# Editing a minibinder against a plant hypoxanthine phosphoribosyltransferase

The surface this binder covered, on a green plant hypoxanthine phosphoribosyltransferase, was made of loops and nearby helices. One loop offered a run of hydrophobic side chains, another set a phenylalanine and a proline among acidic residues, and a helix beside them carried both positive and negative charges.

Target sequence: MHSVSSFRNFRSSHIGKGILGKNRSHLLHRTGARRATVVSNQHKDISVILFSEKVVKERTLEMGRELAADFAEKQPLIIGTLNGAFVFMADLVRAIDPLPDGLQMDFLRASSYIGASTTGEEAVSLGLVSKVPISGRHILLVEDIIDTGKTLQELCARLKSQGAASVSTVTLLDKSARRQVDLQPDYKGFECPDEFVVGYGLDYNEHYRSLPYIGVLRPECYS

Starting binder, 64 residues: MEALRMPYKTLEAAKKAVKSLKEQYKRNKKDPDYEYYYKFEIKENSDKDYPYTVILYIEPKKKQ

Modelled complex:
Amino acid sequence: MHSVSSFRNFRSSHIGKGILGKNRSHLLHRTGARRATVVSNQHKDISVILFSEKVVKERTLEMGRELAADFAEKQPLIIGTLNGAFVFMADLVRAIDPLPDGLQMDFLRASSYIGASTTGEEAVSLGLVSKVPISGRHILLVEDIIDTGKTLQELCARLKSQGAASVSTVTLLDKSARRQVDLQPDYKGFECPDEFVVGYGLDYNEHYRSLPYIGVLRPECYS
Amino acid sequence: MEALRMPYKTLEAAKKAVKSLKEQYKRNKKDPDYEYYYKFEIKENSDKDYPYTVILYIEPKKKQ
Repeated sequence: MHSVSSFRNFRSSHIGKGILGKNRSHLLHRTGARRATVVSNQHKDISVILFSEKVVKERTLEMGRELAADFAEKQPLIIGTLNGAFVFMADLVRAIDPLPDGLQMDFLRASSYIGASTTGEEAVSLGLVSKVPISGRHILLVEDIIDTGKTLQELCARLKSQGAASVSTVTLLDKSARRQVDLQPDYKGFECPDEFVVGYGLDYNEHYRSLPYIGVLRPECYS
Repeated sequence: MEALRMPYKTLEAAKKAVKSLKEQYKRNKKDPDYEYYYKFEIKENSDKDYPYTVILYIEPKKKQ
């Protein structure tokens, strides 16, 4: 549910690959109008940068150290939620140092999880991509943003019902003002204003995910 | 200057959010691309469900 019905605007977004590994810096041309238009158009849609690339990186390293300590003896299974958390998940797992023994990773898409019938007696499968077994595992769910908390609460309950030894949650952004259930993340990157945010994996219609920061999208951009 | 709003059900929650936001913006002062003027305000309003609004006023200092 949610914004998954954002339809697929980018059917042919593939770009031919350039020459790899060479002196690419020598091939960069500053076609001012073209480069300015691409960068300016994307950045012009952002009214304010809430969390810069450097700020997000530094906070992610802090969280990684905390997770390494807390999960050192737990052989954790870290599950990232697609698509929005993919950037945060990638940076976070690389920040978990020293690496806990037995750490494994898997992914799920929350929309696929919720597509199960409301009367479905069986969680046939959580829709894990790699199908790593969850029984007996200490699970860390990785989210890009938590607002109402309803989807996350249901995911946690299902993981527990399928035999997880524990379920912990980490989110990059916490919109605590939007919370509708009695749930708080066990780890959070930032408290997030009640605004439409994009970047660092967060999107509008699959746009803006590659922005290296998190910013507020101007209202005229999502009508 | 932008004014970003965050509604809360209780004054305690609003104060906790302001404390958290102040701490995270202090970290940002080390990043020259993230230098902002900012201040926080809590306004009480007549909304029965969310009577407390945290307002973050923010303006980038880009012309340093």

The binder's first strand laid Leu4 and Met6 against the target's Pro193, and Tyr8 against the target's Ala177. Its helix crossed the target's Phe51, Phe190 and Glu191, while its loops reached the target's Val48.

Every structure and outcome here was computed, and binding was never measured. Each design was compared with the baseline, the best sequence up to that point. All edited positions belong to the binder.

## Design 1: Met6→His

With Met6→His, predicted affinity fell. Methionine had packed on the target's Pro193, whereas the histidine variant had no reliable placement on the target. A flexible, nonpolar side chain may fit against a proline more easily than a rigid, polar ring. The starting sequence remained the baseline.

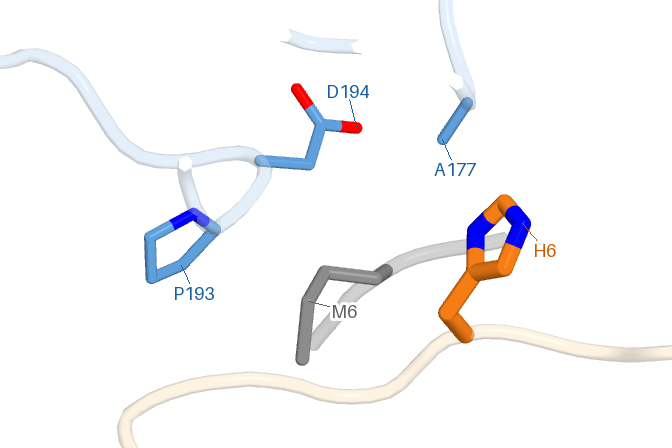
Met6→His near the target's Ala177, Pro193 and Asp194, with the old side chain gray, the new one orange and target residues blue. Here and below, any dashes link polar atoms that lie close in one sampled model; some don't hold up in repeat predictions, and the text doesn't count them.

## Design 2: Leu4→His and Arg27→Asn

Leu4→His with Arg27→Asn was predicted to bind more weakly. Leu4, on the first strand, had rested on the target's Pro193 and Glu195, and Arg27, on the helix, had formed a salt bridge with the target's Glu62. The variant's position was uncertain. Losing either hydrophobic packing or a charge pair could explain this, and neither edit was kept.

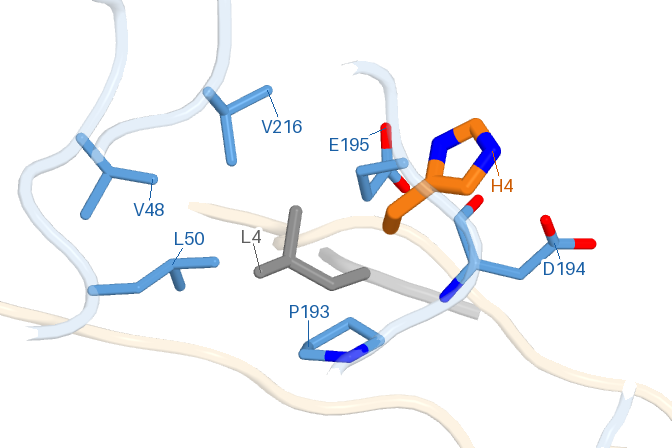
Leu4→His, overlaid on the earlier pose, near the target's Pro193, Asp194 and Glu195.

## Design 3: Gln24→Asn

Computed binding went up with Gln24→Asn. In the helix, glutamine had packed on the target's Phe51, Phe190 and Glu191 and hydrogen-bonded to the Glu191 backbone. Asparagine, one carbon shorter, gave up the packing on Glu191 but held the rest.

The binder shifted, and its Tyr34 gained a hydrogen bond to the backbone of the target's Ile49. Its Tyr8 lost a hydrogen bond to the target's Glu191, and its Asn28 left the target's Val55. The shorter amide may have let the helix settle more comfortably. This became the baseline.

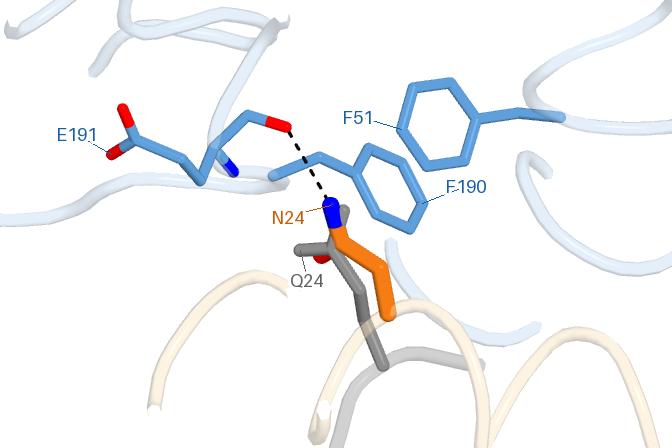
Gln24→Asn beside the target's Phe51, Phe190 and Glu191.

## Design 4: Asn28→Leu and Leu56→Trp

The modelled interaction got weaker when Asn28→Leu was combined with Leu56→Trp. Asn28, in the helix, had hydrogen-bonded to the backbone of the target's Leu50, and leucine instead packed on the target's Val55. On the third strand, Leu56 had only grazed the target's Pro193, while tryptophan leaned on both Pro193 and Leu50.

The binder moved, gaining some contacts but losing others, including the hydrogen bond from its Asn24 to the target's Glu191 backbone. The added hydrophobic bulk apparently did not repay the lost bonds, and the pair was dropped.

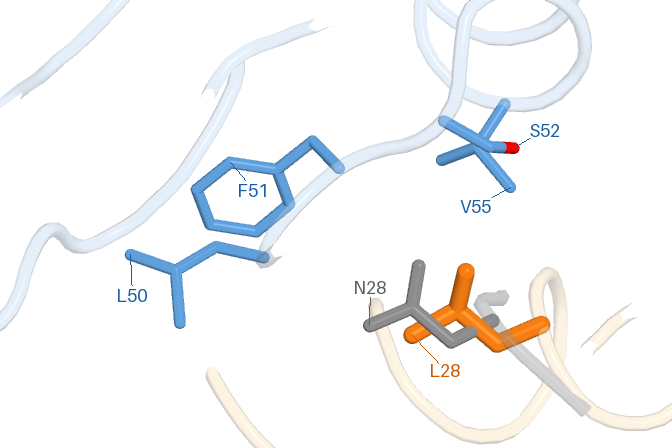
Asn28→Leu near the target's Leu50, Phe51, Ser52 and Val55.

## Design 5: Arg27→Asp

Arg27→Asp was predicted to diminish binding greatly. Besides pairing with the target's Glu62, arginine had packed on the target's Phe190 and Arg59, despite sharing the latter's charge. With aspartate, no dependable complex emerged. A short acid probably could not replace that packing, and it would repel Glu62. Arginine stayed.

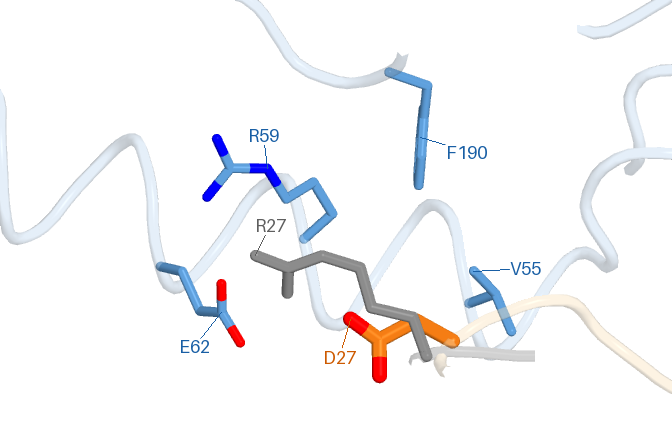
Arg27→Asp, overlaid on the earlier pose, near the target's Arg59, Glu62 and Phe190.

## Design 6: Ser20→Thr and Leu21→Phe

Predicted affinity fell for Ser20→Thr together with Leu21→Phe. Both original helix residues had lain against the target's Glu191, and the variant could not be placed with confidence. Each edit added bulk, so crowding was a plausible cause, though it could not be pinned on either one. The baseline was unchanged.

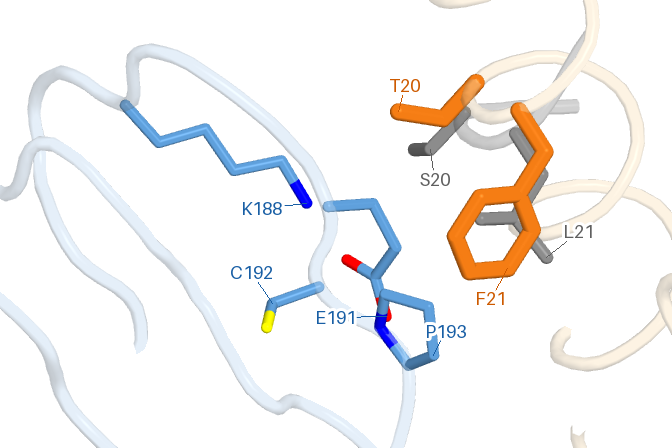
Ser20→Thr and Leu21→Phe near the target's Lys188, Glu191 and Pro193.

## Design 7: Glu2→Leu and Ile58→Asn

The binder carrying Glu2→Leu and Ile58→Asn was predicted to bind more tightly. Both loop residues had packed on the target's Val48. Afterwards Leu2 had no lasting contact, and Asn58 only brushed that valine.

In the shifted pose, the binder's Ser20 hydrogen-bonded to the target's Lys188. The binder's Tyr34 traded its backbone hydrogen bond for packing on the target's Ile49 and Ser52, and its Tyr36 left the target's Val48 and Ile49. The benefit may have come from this rearrangement, since the edited residues' own contacts did not explain it. Both edits entered the baseline.

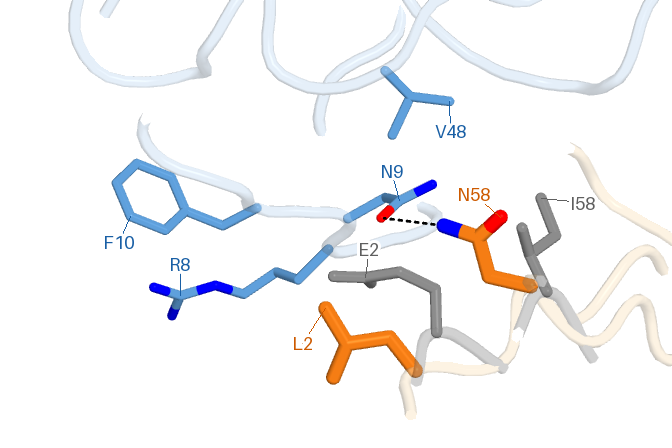
Glu2→Leu and Ile58→Asn, with the two binders overlaid, near the target's Arg8, Asn9, Phe10 and Val48.

## Design 8: Tyr8→Ala

Computed binding went down sharply with Tyr8→Ala. Tyrosine had reached from the first strand to the target's Ala177, whereas alanine made no steady contact. As the pose changed, the binder's Met6 exchanged the target's Asp194 for Glu191, and its Tyr37 lost its hold on the target's Pro193 and Glu195. The large ring seemed to help position the wider interface, and it was retained.

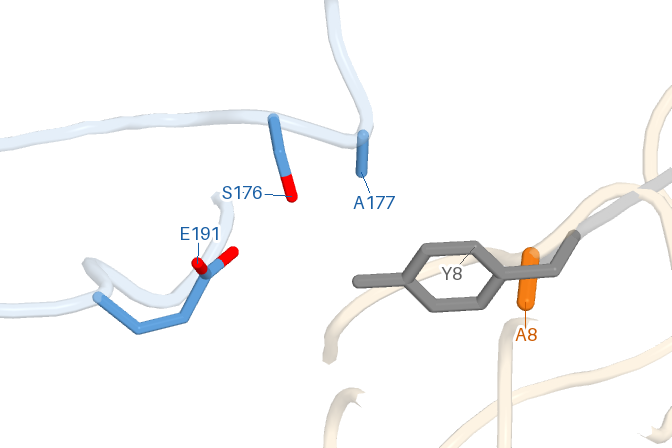
Tyr8→Ala near the target's Ser176, Ala177 and Glu191.

## Design 9: Met6→Gln and Tyr37→Phe

Met6→Gln plus Tyr37→Phe made the modelled interaction much weaker. Methionine had packed on the target's Pro193 and Asp194. Glutamine kept the Pro193 contact and hydrogen-bonded to the Asp194 backbone. Tyr37, in a loop, had packed on the target's Leu50 and Pro193 and hydrogen-bonded to its Glu195, but phenylalanine scarcely reached Leu50 in the altered pose.

The missing hydroxyl may have untethered the ring, although the glutamine could also have contributed. Both edits were discarded.

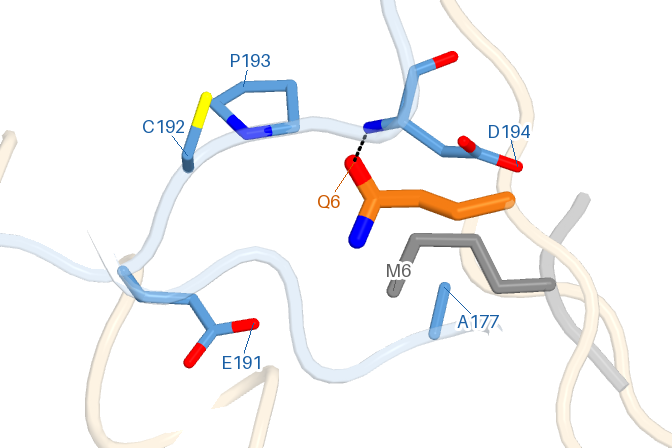
Met6→Gln beside the target's Glu191, Pro193 and Asp194.

## Design 10: Arg27→Trp

Predicted affinity fell steeply with Arg27→Trp. Arginine had lain along the target's Arg59 and paired with its Glu62, and the tryptophan variant found no convincing pose. Tryptophan offers ample surface but no charge, which suggested that size could not stand in for the salt bridge. The baseline stood.

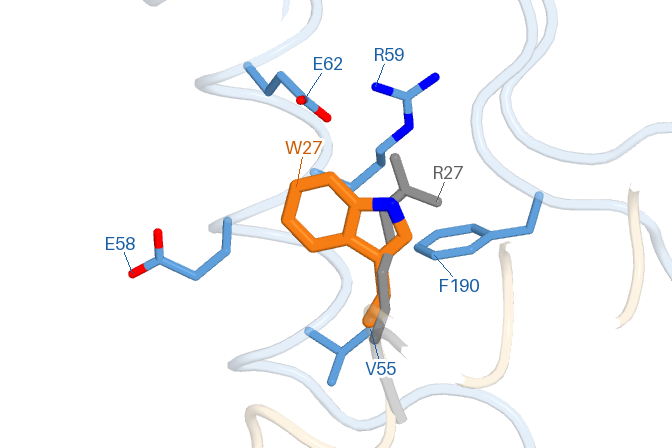
Arg27→Trp near the target's Arg59, Glu62 and Phe190.

## Design 11: Leu4→Gly and Leu21→Ala

A design with Leu4→Gly and Leu21→Ala was predicted to bind far more weakly. Leu4 had covered the target's Pro193 and Glu195, and Leu21 had met the target's Glu191. The variant's placement was unreliable. Trimming both leucines probably removed useful packing, and glycine may also have loosened the strand. Their separate effects were unknown, and neither edit was adopted.

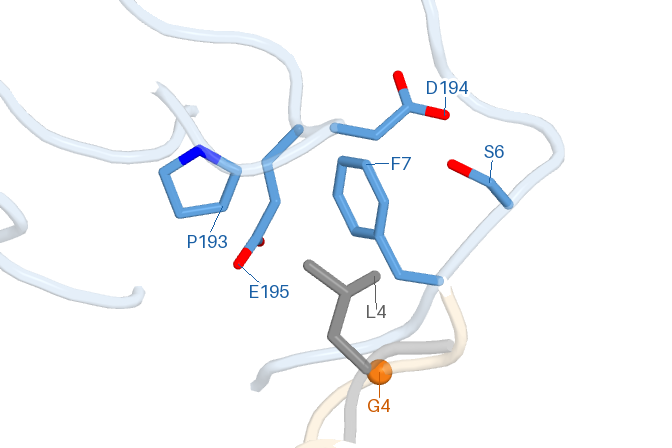
Leu4→Gly, overlaid on the earlier pose, near the target's Pro193, Asp194 and Glu195.

## Design 12: Tyr34→Phe

Tyr34→Phe was predicted to diminish binding severely. This loop tyrosine had packed on the target's Ile49 and Ser52, and without its hydroxyl the binder had no well-defined position. Phenylalanine should be capable of similar packing, so the contacts left the result unexplained. Tyrosine was kept.

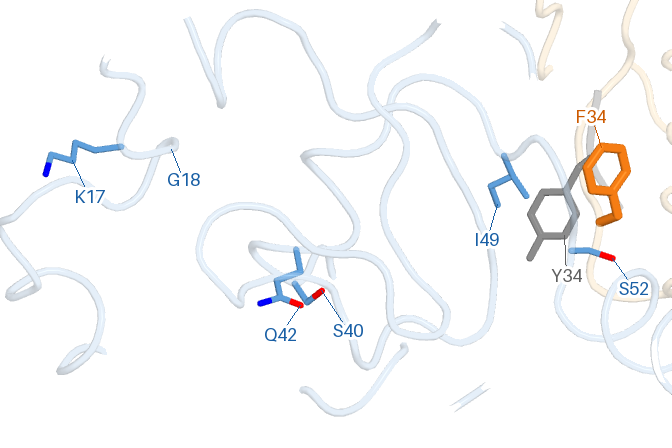
Tyr34→Phe near the target's Gln42, Ile49 and Ser52.

## Design 13: Leu56→Ala

The modelled interaction got weaker with Leu56→Ala. In this baseline, leucine packed on the target's Pro193, a contact alanine did not maintain. The binder shifted, parting its Asp31 from the target's Lys54 and its Tyr37 from the target's Leu50. A methyl group was probably too small to support this part of the interface, and the edit was set aside.

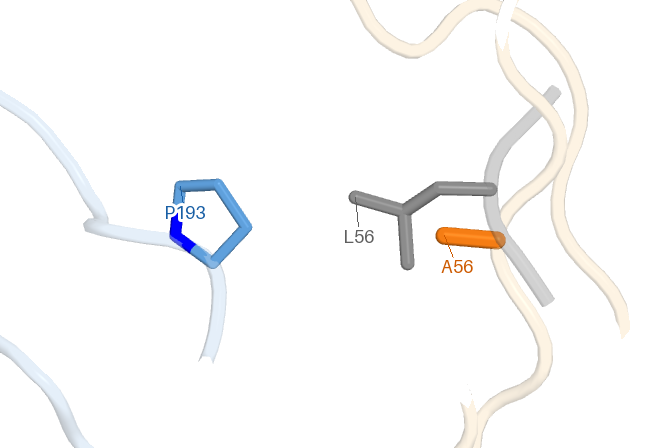
Leu56→Ala beside the target's Pro193.

## Design 14: Arg5→Ile

With Arg5→Ile, computed binding went down a long way. Arg5, on the first strand, had made no consistent contact with the target, yet the isoleucine variant lacked a trustworthy pose. The contacts offered no explanation, though an effect on the binder's own structure or charge was possible. The baseline carried on unedited.

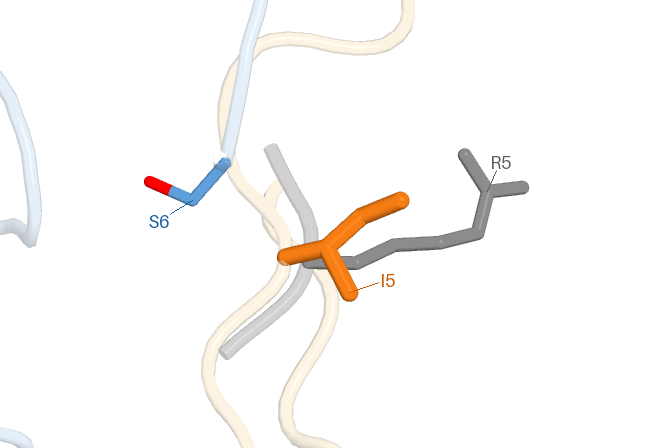
Arg5→Ile, overlaid on the earlier pose, near the target's Ser6.

## Design 15: Ser20→Gly

Predicted affinity rose markedly with Ser20→Gly. Serine had hydrogen-bonded to the target's Lys188 and packed on its Glu191, while glycine made only glancing contact with Glu191.

The gains came elsewhere as the binder moved. Its Leu4 reached the target's Asp194, its Leu21 met the target's Pro193, and its Tyr8 hydrogen-bonded to the backbone of the target's Ala177. Meanwhile the binder's Asp31 left the target's Lys54, and its Tyr34 left the target's Ile49 and Ser52.

Glycine usually costs a helix some stability, but here removing the side chain may have let the neighbours seat better. That would also fit design 6, which included a larger threonine at this position. This became the new baseline.

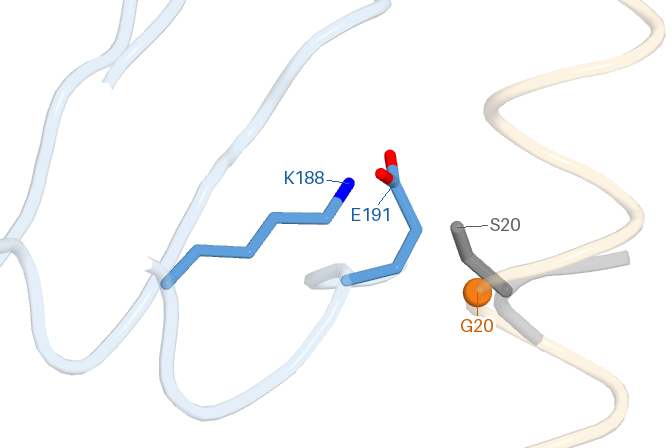
Ser20→Gly near the target's Lys188 and Glu191.

## Design 16: Arg27→Trp

On this baseline, Arg27→Trp was again predicted to bind much more weakly. Arginine had still bridged to the target's Glu62 and packed on its Arg59 and Phe190, and tryptophan again left the pose unresolved. The need for arginine seemed to have survived the binder's shift, so it stayed.

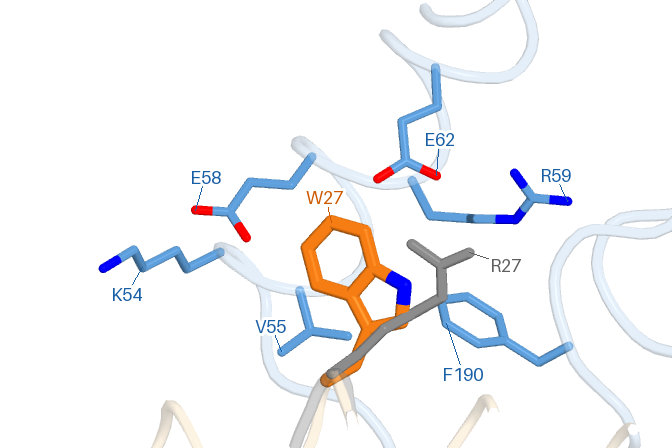
Arg27→Trp, overlaid on the earlier pose, near the target's Val55, Arg59, Glu62 and Phe190.

## Design 17: Met6→His and Lys30→Arg

Computed binding went down for Met6→His with Lys30→Arg. Histidine preserved methionine's packing on the target's Ala177, Pro193 and Asp194 and added a hydrogen bond to the Asp194 backbone. In the helix, Lys30 had no stable partner, and arginine just skimmed the target's Glu58. The binder's Leu4, however, lost its packing on Pro193.

An extra hydrogen bond thus did not ensure a better design. Histidine was the likelier cause, given design 1, but this pair could not establish that. Neither edit was carried forward.

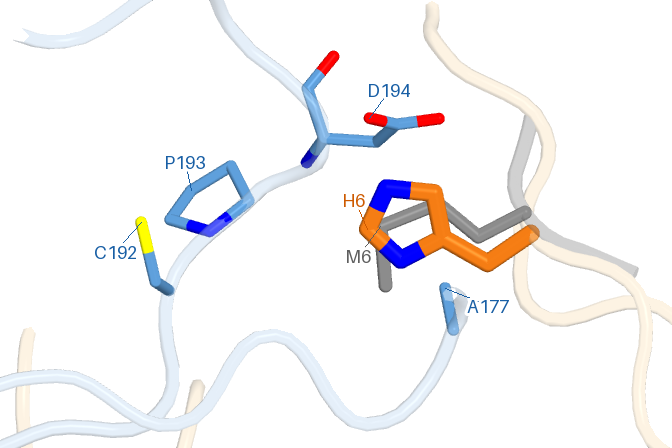
Met6→His beside the target's Ala177, Pro193 and Asp194.

## Design 18: Ala17→His and Arg27→Trp

Ala17→His combined with Arg27→Trp made the modelled interaction far weaker. Ala17, in the helix, had lightly touched the target's Ser176 and Glu191, while Arg27 had held the target's Glu62, Arg59 and Phe190. No credible pose resulted. Tryptophan alone had done the same, so the effect of histidine could not be judged. The baseline was retained.

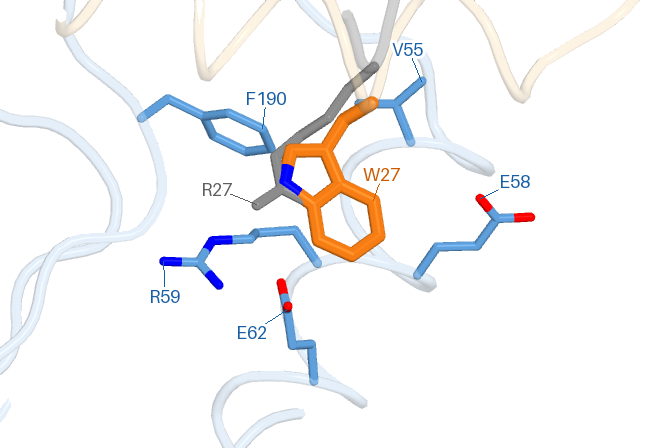
Arg27→Trp near the target's Glu58, Arg59, Glu62 and Phe190.

## The resulting binder

The best binder was design 15, carrying Glu2→Leu, Ser20→Gly, Gln24→Asn and Ile58→Asn. It was predicted to bind far more tightly than the starting sequence, and its interface was modelled with confidence.

Final sequence: MLALRMPYKTLEAAKKAVKGLKENYKRNKKDPDYEYYYKFEIKENSDKDYPYTVILYNEPKKKQ

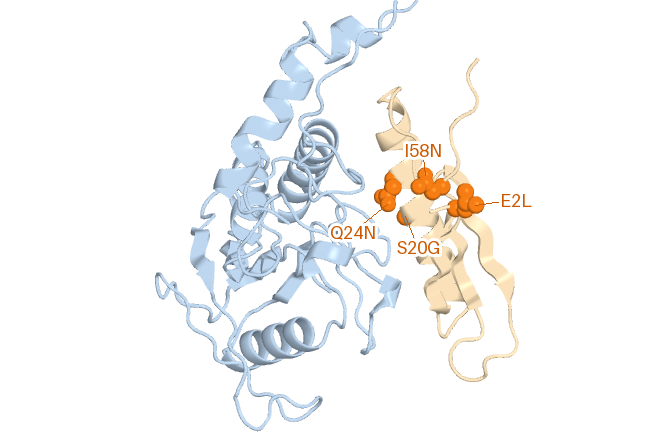
The final complex, with the target pale blue, the binder pale orange and the side chains that differ from the start as orange spheres.

## What this target wants from a binder

The predictions favored a hydrophobic cover for the target's Pro193, supplied by the binder's Leu4, Met6, Leu21, Tyr37 and Leu56. Tyrosines suited the borders of that patch, where the binder's Tyr8 packed on and hydrogen-bonded to the target's Ser176 and Ala177, and its Tyr37 hydrogen-bonded to the target's Glu195. Evidence was most direct for positions 6, 8 and 56, which were edited alone.

Along the binder's helix, the predictions favored glycine at 20, next to the target's Glu191, and a short amide at 24, packed on the target's Phe51 and Phe190 and bonded to the Glu191 backbone. Position 27 did best with arginine, long and positive enough to pair with the target's Glu62. The binder's Asn28 added a hydrogen bond to the target's Leu50 backbone, and its Tyr36 covered the target's Val48, though neither was tested alone.

The predictions argued against an acid or tryptophan at binder position 27, histidine at 6, and alanine at 8 or 56. They also disfavored Arg5→Ile and Tyr34→Phe, for reasons the contacts did not reveal. Overall, they favored edits that appeared to let the existing anchors seat well, even when the edited residue itself touched the target less.